# Nanobody designs against a Big-1 domain-containing protein

The surface this nanobody covers is a stretch of β-strands bordered by loops and a short helical segment, with hydrophobic side chains lying among charged ones. It belongs to a Big-1 domain-containing protein from unclassified Candidatus Bathyarchaeota, and the sequence may represent a single domain.

Target: MTRDPRTIAPGEKSTFTIQMDDSGRPLQDVEISFEVQPKEAGSMESDKVKTDAKGCATGIFVASKSIDKDVDALVKAKWKMGGQDKDCTMIVEVRPGLSKTK

Starting nanobody: QVQLQESGGGLVQAGGSLRLSCAAAGRTLSVFAYGWFRQAPGKEREFVGTMFLRVGSTYYADSVKGRFIISRDNAKNTVYLQMNSLKPEDTAVYYCAAPELDSDGQLTDEYWGQGTQVTVSS

Backbone model:
Amino acid sequence: MTRDPRTIAPGEKSTFTIQMDDSGRPLQDVEISFEVQPKEAGSMESDKVKTDAKGCATGIFVASKSIDKDVDALVKAKWKMGGQDKDCTMIVEVRPGLSKTK
Amino acid sequence: QVQLQESGGGLVQAGGSLRLSCAAAGRTLSVFAYGWFRQAPGKEREFVGTMFLRVGSTYYADSVKGRFIISRDNAKNTVYLQMNSLKPEDTAVYYCAAPELDSDGQLTDEYWGQGTQVTVSS
């Protein structure tokens, strides 16, 4: 899983991209669900997405506008593969100080 | 590797207070955050609060905000959860957790304690 940008201001967005393959073969139609911790840091625009024909899925994290202290939000992506639960987690940094630079 | 151990749980009357401890043992790591979670019987594990170590920020679930306070003792590598004004709905097994990240911010390890029971009687 990749994420861009790594650091955002309150109310801004970060895109999480997941590529799924089996030995280089794209895996289409894999359902991915997202969780955010702490929930106060923000939310995903869609809590479930599916991989496309290239094996790619995207989730968009939106930082809460009410964040007034630095937080590192843990964005967990979950899916099933062959009946097994799989997951991966990556942070996005939410920094109130960035709002003042734009 | 890193082992977390909770302590300080017990039985307390509603309105009372408890302080939980989470001590890290083994290899000392630069952990970016400590989290507290709880799980009541028949419910999913829920977030209680977290402390981000580099910036010192704390965040709490709405259900505990204003009543629970996370602190740490840097010298002892110990994080505390002070629970005040306890209610019966605070009854749960309480866990501390410490995620470990790589340089890209991806989770590589997640350390959990064994849990400590907190029971709040009415």

Numbering runs sequentially along each chain and follows no antibody scheme. Residues belong to the binder unless marked as the target's. All structures and changes in binding come from computer prediction, with nothing measured at the bench. Each design is made from and compared with the template, the best sequence so far, which is initially the starting nanobody.

Design 1. Together, p.Ser103Trp, p.Gly105Gln and p.Leu107Tyr in CDR3 are predicted to destabilize the complex severely. In the template, the backbones of these residues hydrogen-bond to target Arg6, Ile91 and Thr89, respectively. The last two bonds join backbone to backbone, like paired strands. Larger side chains may crowd this arrangement, but the design has no reliable pose to inspect.

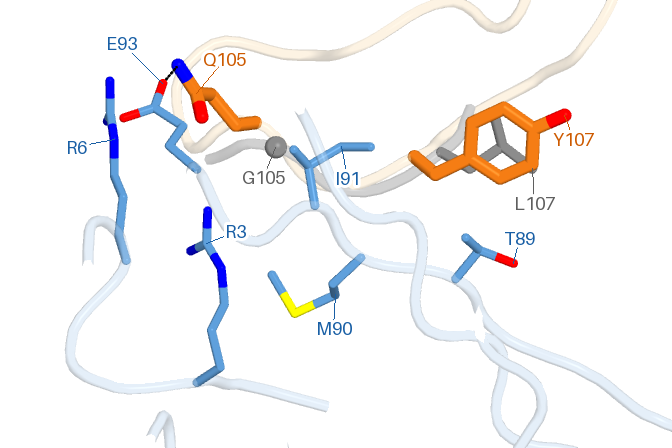
Edits p.Gly105Gln and p.Leu107Tyr near target Arg6, Thr89 and Ile91, with old side chains gray, new ones orange and target residues blue. Only one of the repeated predictions is pictured each time, with dashes for its possible hydrogen bonds; a bond that most other predictions lack is treated as absent in the text.

Design 2. On its own, p.Gly105Tyr is predicted to destabilize the complex greatly. Gly105 bonds to the backbone of target Ile91, whereas the tyrosine version cannot be placed with confidence. Glycine probably permits a close approach or a backbone shape that tyrosine cannot match.

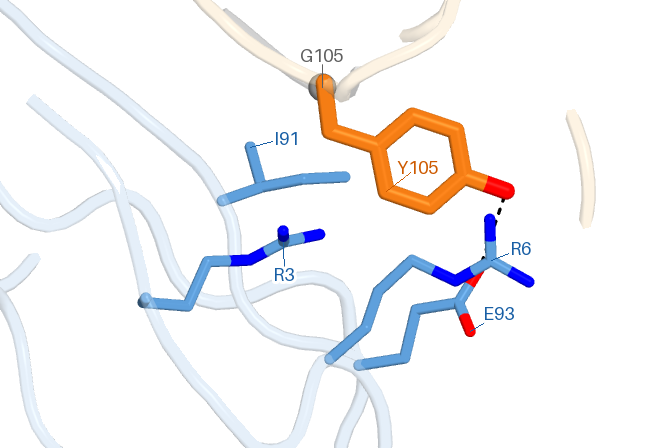
Edit p.Gly105Tyr with target Arg3, Arg6, Ile91 and Glu93.

Design 3. With p.Thr58Asn in CDR2, predicted stability is essentially unchanged, and the template stays. Both residues hydrogen-bond to target Lys69 through their own backbone, which may explain why either polar side chain serves.

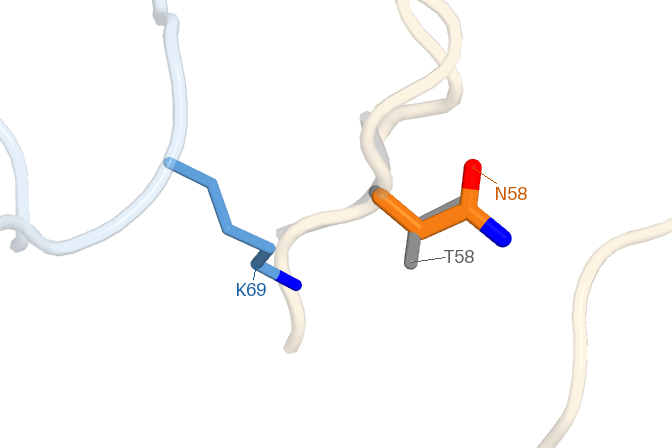
Edit p.Thr58Asn beside target Lys69.

Design 4. The CDR2 edit p.Ser57His is predicted to destabilize the complex. Serine hydrogen-bonds to the backbone of target Asp70. Histidine instead rests against target Lys69, and neighbouring Thr58 loses its bond to that lysine. A new salt bridge from Arg54 to target Glu93 apparently fails to compensate.

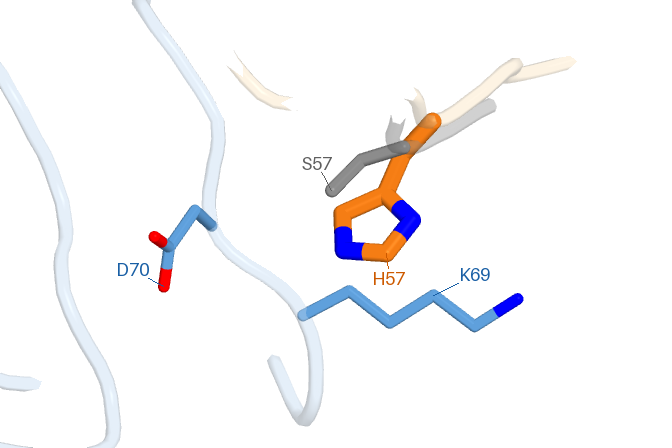
Edit p.Ser57His near target Lys69 and Asp70.

Design 5. Combining p.Phe52Leu and p.Ser57Val in CDR2 with p.Leu107Asn in CDR3 is predicted to destabilize the complex sharply. In the template, Phe52 lies against target Val71 and Asp72, and Leu107 against target Thr89. No dependable pose emerges after the edits, and the loss of the aromatic ring, the serine hydroxyl or the nonpolar leucine could each contribute.

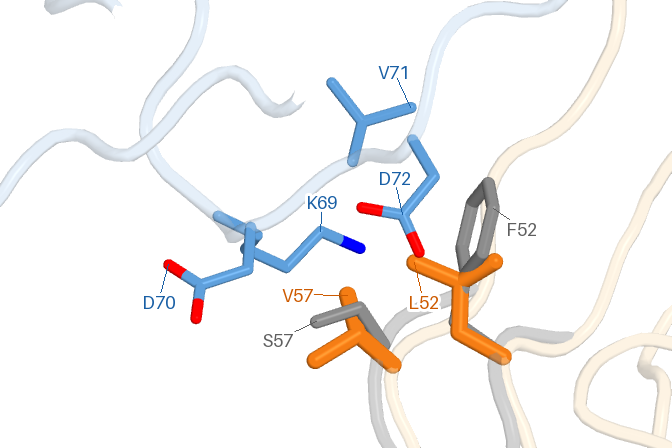
Edits p.Phe52Leu and p.Ser57Val, laid onto the template's pose, with target Lys69, Asp70, Val71 and Asp72.

Design 6. Introducing p.Tyr59Pro into CDR2 is predicted to destabilize the complex. Tyrosine spans target Pro38, Ile67, Lys69 and Val71 and hydrogen-bonds to the lysine's backbone, while proline reaches only target Pro38. Phe52 and Thr58 also lose their respective contacts with target Val71 and Lys69, suggesting a wider shift. Arg54 pairs with target Glu93 but approaches the like charge of target Arg6.

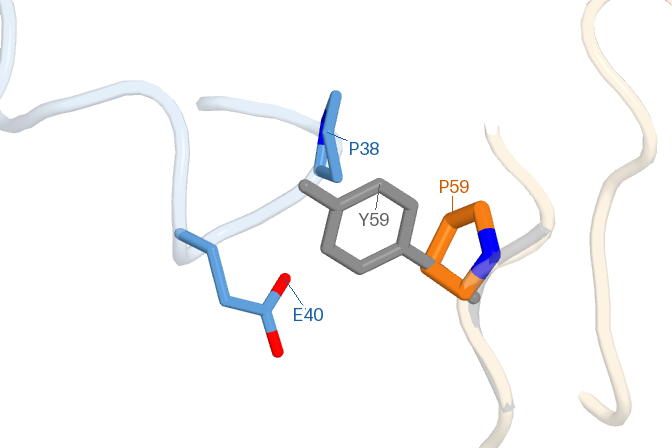
Edit p.Tyr59Pro near target Pro38 and Glu40, with the old binder laid onto the new pose.

Design 7. The edits p.Ser57Phe, p.Leu101Ala and p.Gly105Ser are predicted to destabilize the complex heavily. The binder's placement is uncertain, so only the old contacts offer clues. Alanine may be too short to reach target Ile91 as Leu101 does from CDR3, and serine may disturb the backbone pairing at position 105. Phenylalanine also lacks the hydroxyl that bonds to target Asp70.

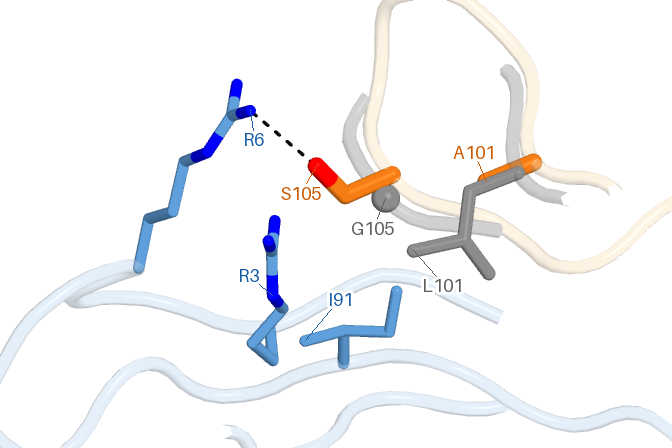
Edits p.Gly105Ser and p.Leu101Ala with target Arg3, Arg6 and Ile91.

Design 8. When CDR2 takes p.Phe52Lys, p.Val55His and p.Ser57Tyr, the prediction is a strongly destabilized complex. The original residues cover target Asp70, Val71 and Asp72, and their replacements yield no trustworthy pose. Although lysine might seem suited to an acidic patch, this one may depend more on close nonpolar packing.

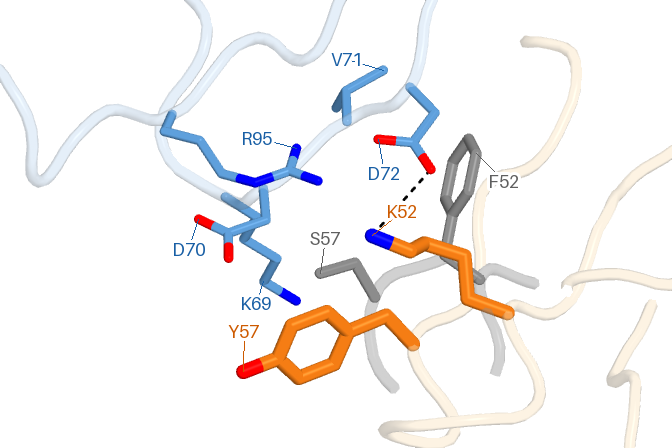
Edits p.Phe52Lys and p.Ser57Tyr near target Lys69, Asp70, Val71 and Asp72.

Design 9. The CDR3 edit p.Asp104Glu is predicted to leave the complex about as stable as before and is not kept. The backbone bond to target Arg3 persists, and another forms to target Arg6. With the charge preserved and the backbone making the bonds, side-chain length seems to matter little.

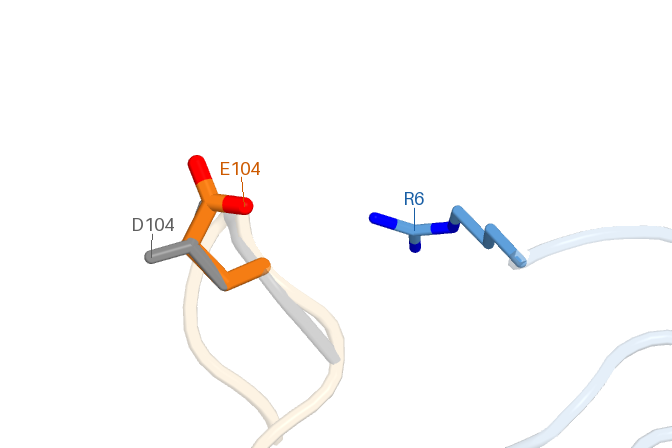
Edit p.Asp104Glu beside target Arg6.

Design 10. Together, p.Thr50Asn and p.Ser57Arg in CDR2 and p.Leu101Phe in CDR3 are predicted to stabilize the complex, and this design becomes the template. Phe101 keeps leucine's contact with target Ile91 and adds target Leu74, plausibly covering this hydrophobic patch more fully. Asn50 grazes target Gln37, where threonine has no lasting contact. Arg57 gives up serine's hydrogen bond and lies against target Lys69 despite their like charges. Elsewhere, Phe52 trades target Val71 for Leu74, Arg54 forms a salt bridge with target Glu93, and Thr58 and Tyr59 lose their bonds to target Lys69. This comparison cannot assign the gain to any one edit.

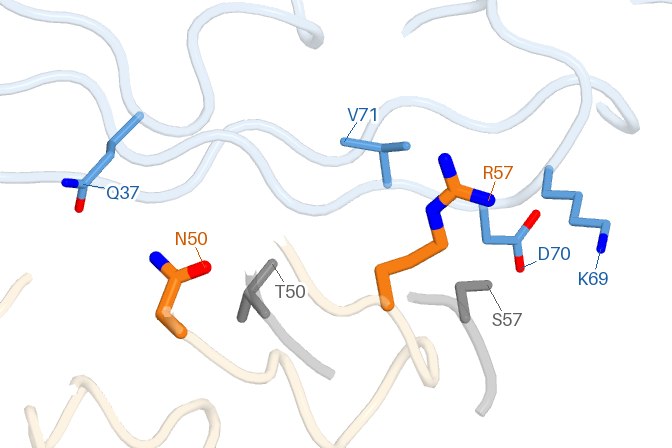
Edits p.Ser57Arg and p.Thr50Asn with target Gln37, Lys69, Asp70 and Val71.

Design 11. For p.Val55Thr in CDR2, a large destabilization of the complex is predicted. Valine sits against target Asp70, Val71 and Asp72, but with threonine the binder has no credible placement. The edit swaps a methyl for a hydroxyl at nearly constant size, which suggests that nonpolar character matters here, even beside acidic residues.

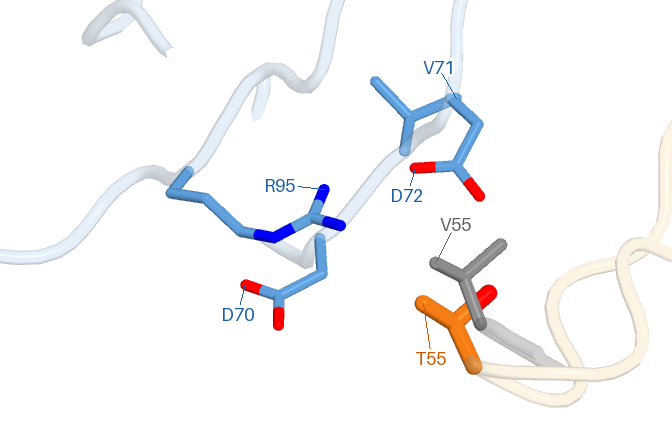
Edit p.Val55Thr near target Asp70, Val71, Asp72 and Arg95.

Design 12. In CDR1, p.Phe32Met is predicted to destabilize the complex. Methionine retains phenylalanine's contact with target Ile91 and adds target Asp72, while Arg57 gains target Val71. These contacts do not explain the decline, though a rigid ring may fit better than a flexible chain.

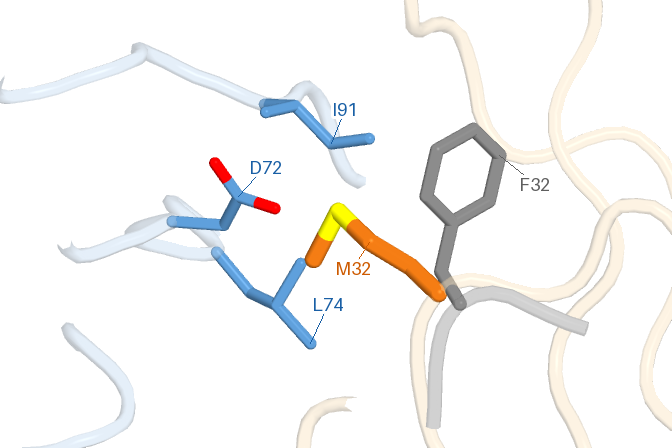
Edit p.Phe32Met with target Asp72, Leu74 and Ile91.

Design 13. The CDR3 edit p.Pro99Thr is predicted to stabilize the complex and enters the template. Neither residue touches the target consistently. However, Phe101 now reaches target Thr89, while Gln106 leaves target Met90. Removing proline's backbone constraint may let the loop settle differently.

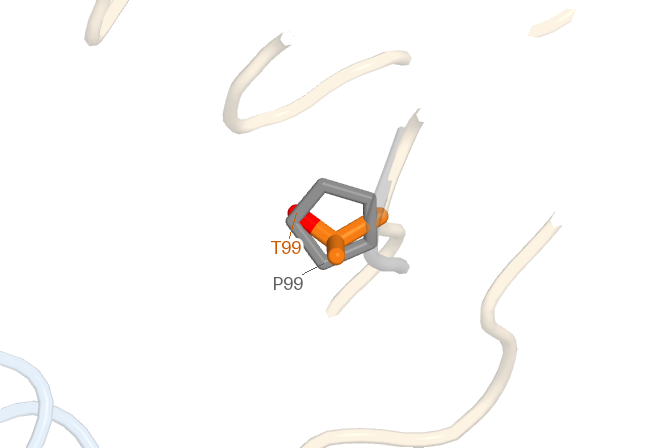
Edit p.Pro99Thr, with no target residue close enough to draw.

Design 14. Combining p.Arg57Gly, p.Tyr59Thr and p.Ser103Gly is predicted to destabilize the complex greatly. Gly57 removes a like charge near target Lys69 but makes no lasting contact. Tyr59 lies against target Pro38 and Glu40, whereas threonine only brushes the proline. Gly103 keeps the backbone bond to target Arg6, and Gln106 regains target Met90. Reduced CDR2 packing is a plausible cause, as is extra flexibility from the glycines.

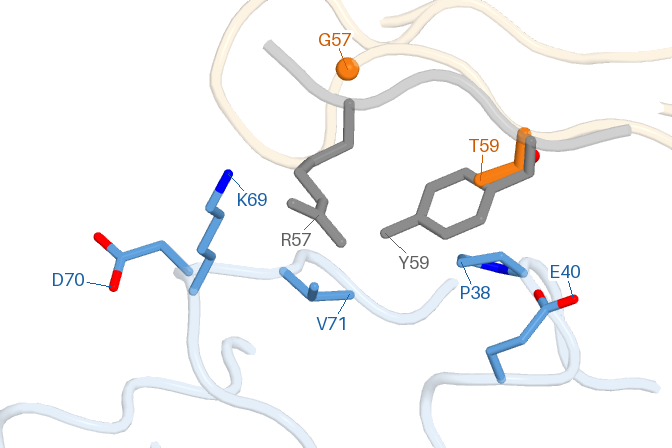
Edits p.Tyr59Thr and p.Arg57Gly near target Pro38, Glu40 and Lys69.

Design 15. In CDR1, p.Leu29Ser is predicted to stabilize the complex, so it is carried forward. Position 29 has no persistent target contact before or after. Asn50 gains a hydrogen bond to target Gln37, while Val55 loses target Val71 and Tyr59 loses target Glu40. The effect appears indirect, and its cause is unclear.

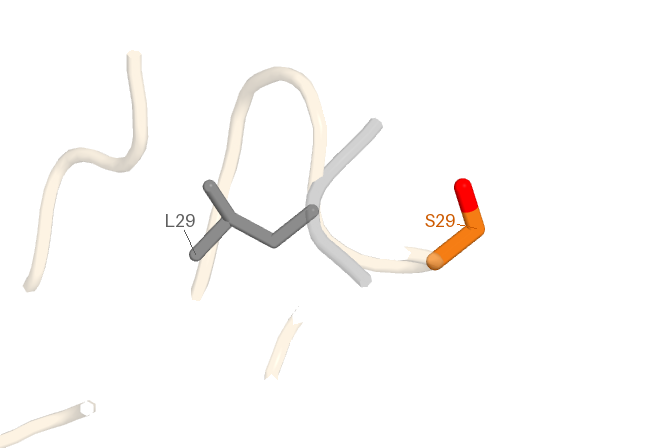
Edit p.Leu29Ser, with the old binder laid onto the new pose and no target residue near enough to show.

Design 16. The reversion p.Phe101Leu is predicted to destabilize the complex. Phenylalanine covers target Leu74, Thr89 and Ile91, and leucine retains only the last. A backbone bond from Asp104 to target Arg6 and contact between Gln106 and target Met90 do not appear to make up the difference. This isolates one edit from design 10 and supports a contribution from the broader aromatic side chain.

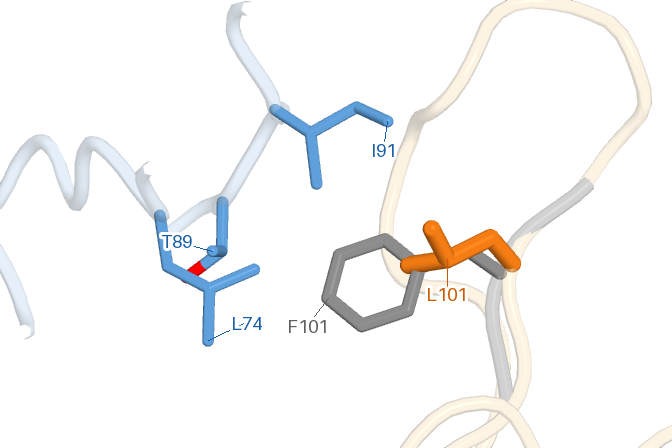
Edit p.Phe101Leu with target Leu74, Thr89 and Ile91.

Design 17. With p.Phe52Ile, p.Val55Lys and p.Phe101Trp, the complex is predicted to be severely destabilized. In the template, Phe52 meets target Pro38, Asp72 and Leu74, Val55 meets target Asp70 and Asp72, and Phe101 covers the patch around target Ile91. The new pose is too uncertain to read. A penalty for charge at position 55 would agree with design 11, but a missing ring at 52 or excess bulk at 101 could also matter.

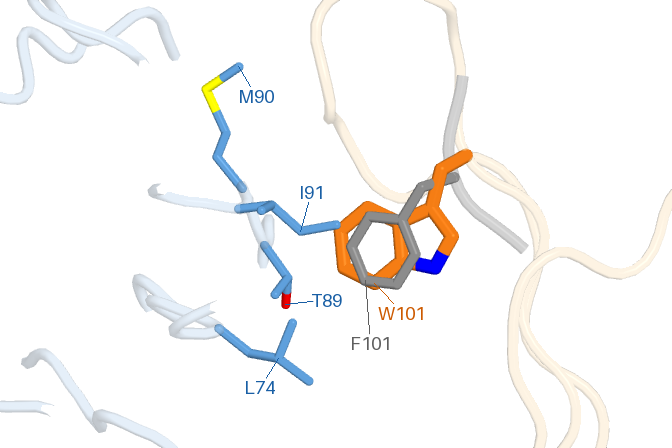
Edit p.Phe101Trp near target Leu74, Thr89, Met90 and Ile91.

The best overall is design 15, which carries p.Leu29Ser, p.Thr50Asn, p.Ser57Arg, p.Pro99Thr and p.Leu101Phe. It is predicted to form a far more stable complex than the starting nanobody, and its interface is modelled with confidence.

Final nanobody: QVQLQESGGGLVQAGGSLRLSCAAAGRTSSVFAYGWFRQAPGKEREFVGNMFLRVGRTYYADSVKGRFIISRDNAKNTVYLQMNSLKPEDTAVYYCAATEFDSDGQLTDEYWGQGTQVTVSS

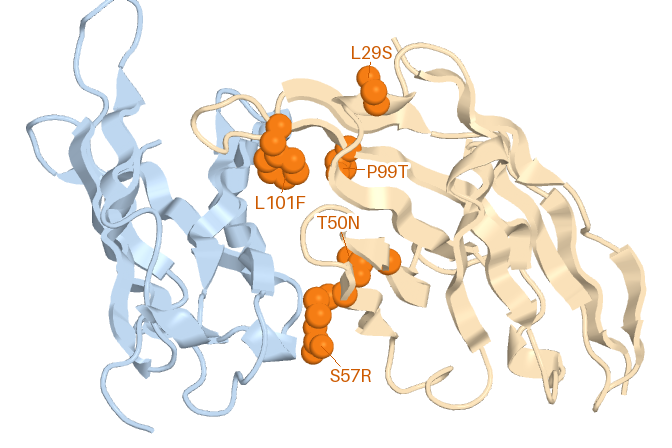
The whole final complex, with the target pale blue, the binder pale orange and side chains that differ from the start as orange spheres.

Against this target, the predictions favor aromatic and nonpolar packing around target Asp72, Leu74 and Ile91. Single edits support phenylalanine over leucine at 101, phenylalanine over methionine at 32, and valine over threonine at 55. Phe52 belongs to the same cluster, although it is only ever changed alongside other residues. Near target Pro38, tyrosine is preferred to proline at 59.

The favored designs also pair the backbones of Gly105 and Leu107 with target Ile91 and Thr89, while the backbones of Ser103 and Asp104 bond to target Arg6 and Arg3. Further polar contacts complete the final model: Asn50 bonds to target Gln37, Arg54 forms salt bridges with target Asp72 and Glu93, and framework Asp62 and Lys65 pair with target Lys39 and Glu40. Their separate contributions are untested, as is that of Arg57. Ser29 and Thr99 seem to help indirectly, and positions 58 and 104 tolerate the conservative swaps tried.

The predictions argue against bulk at 105, polarity at 55, and giving up the aromatic rings at the interface. Positive charge placed at 52 or 55, next to the target's aspartates, appears only in combined edits that fare much worse, so the favored choices there remain phenylalanine and valine.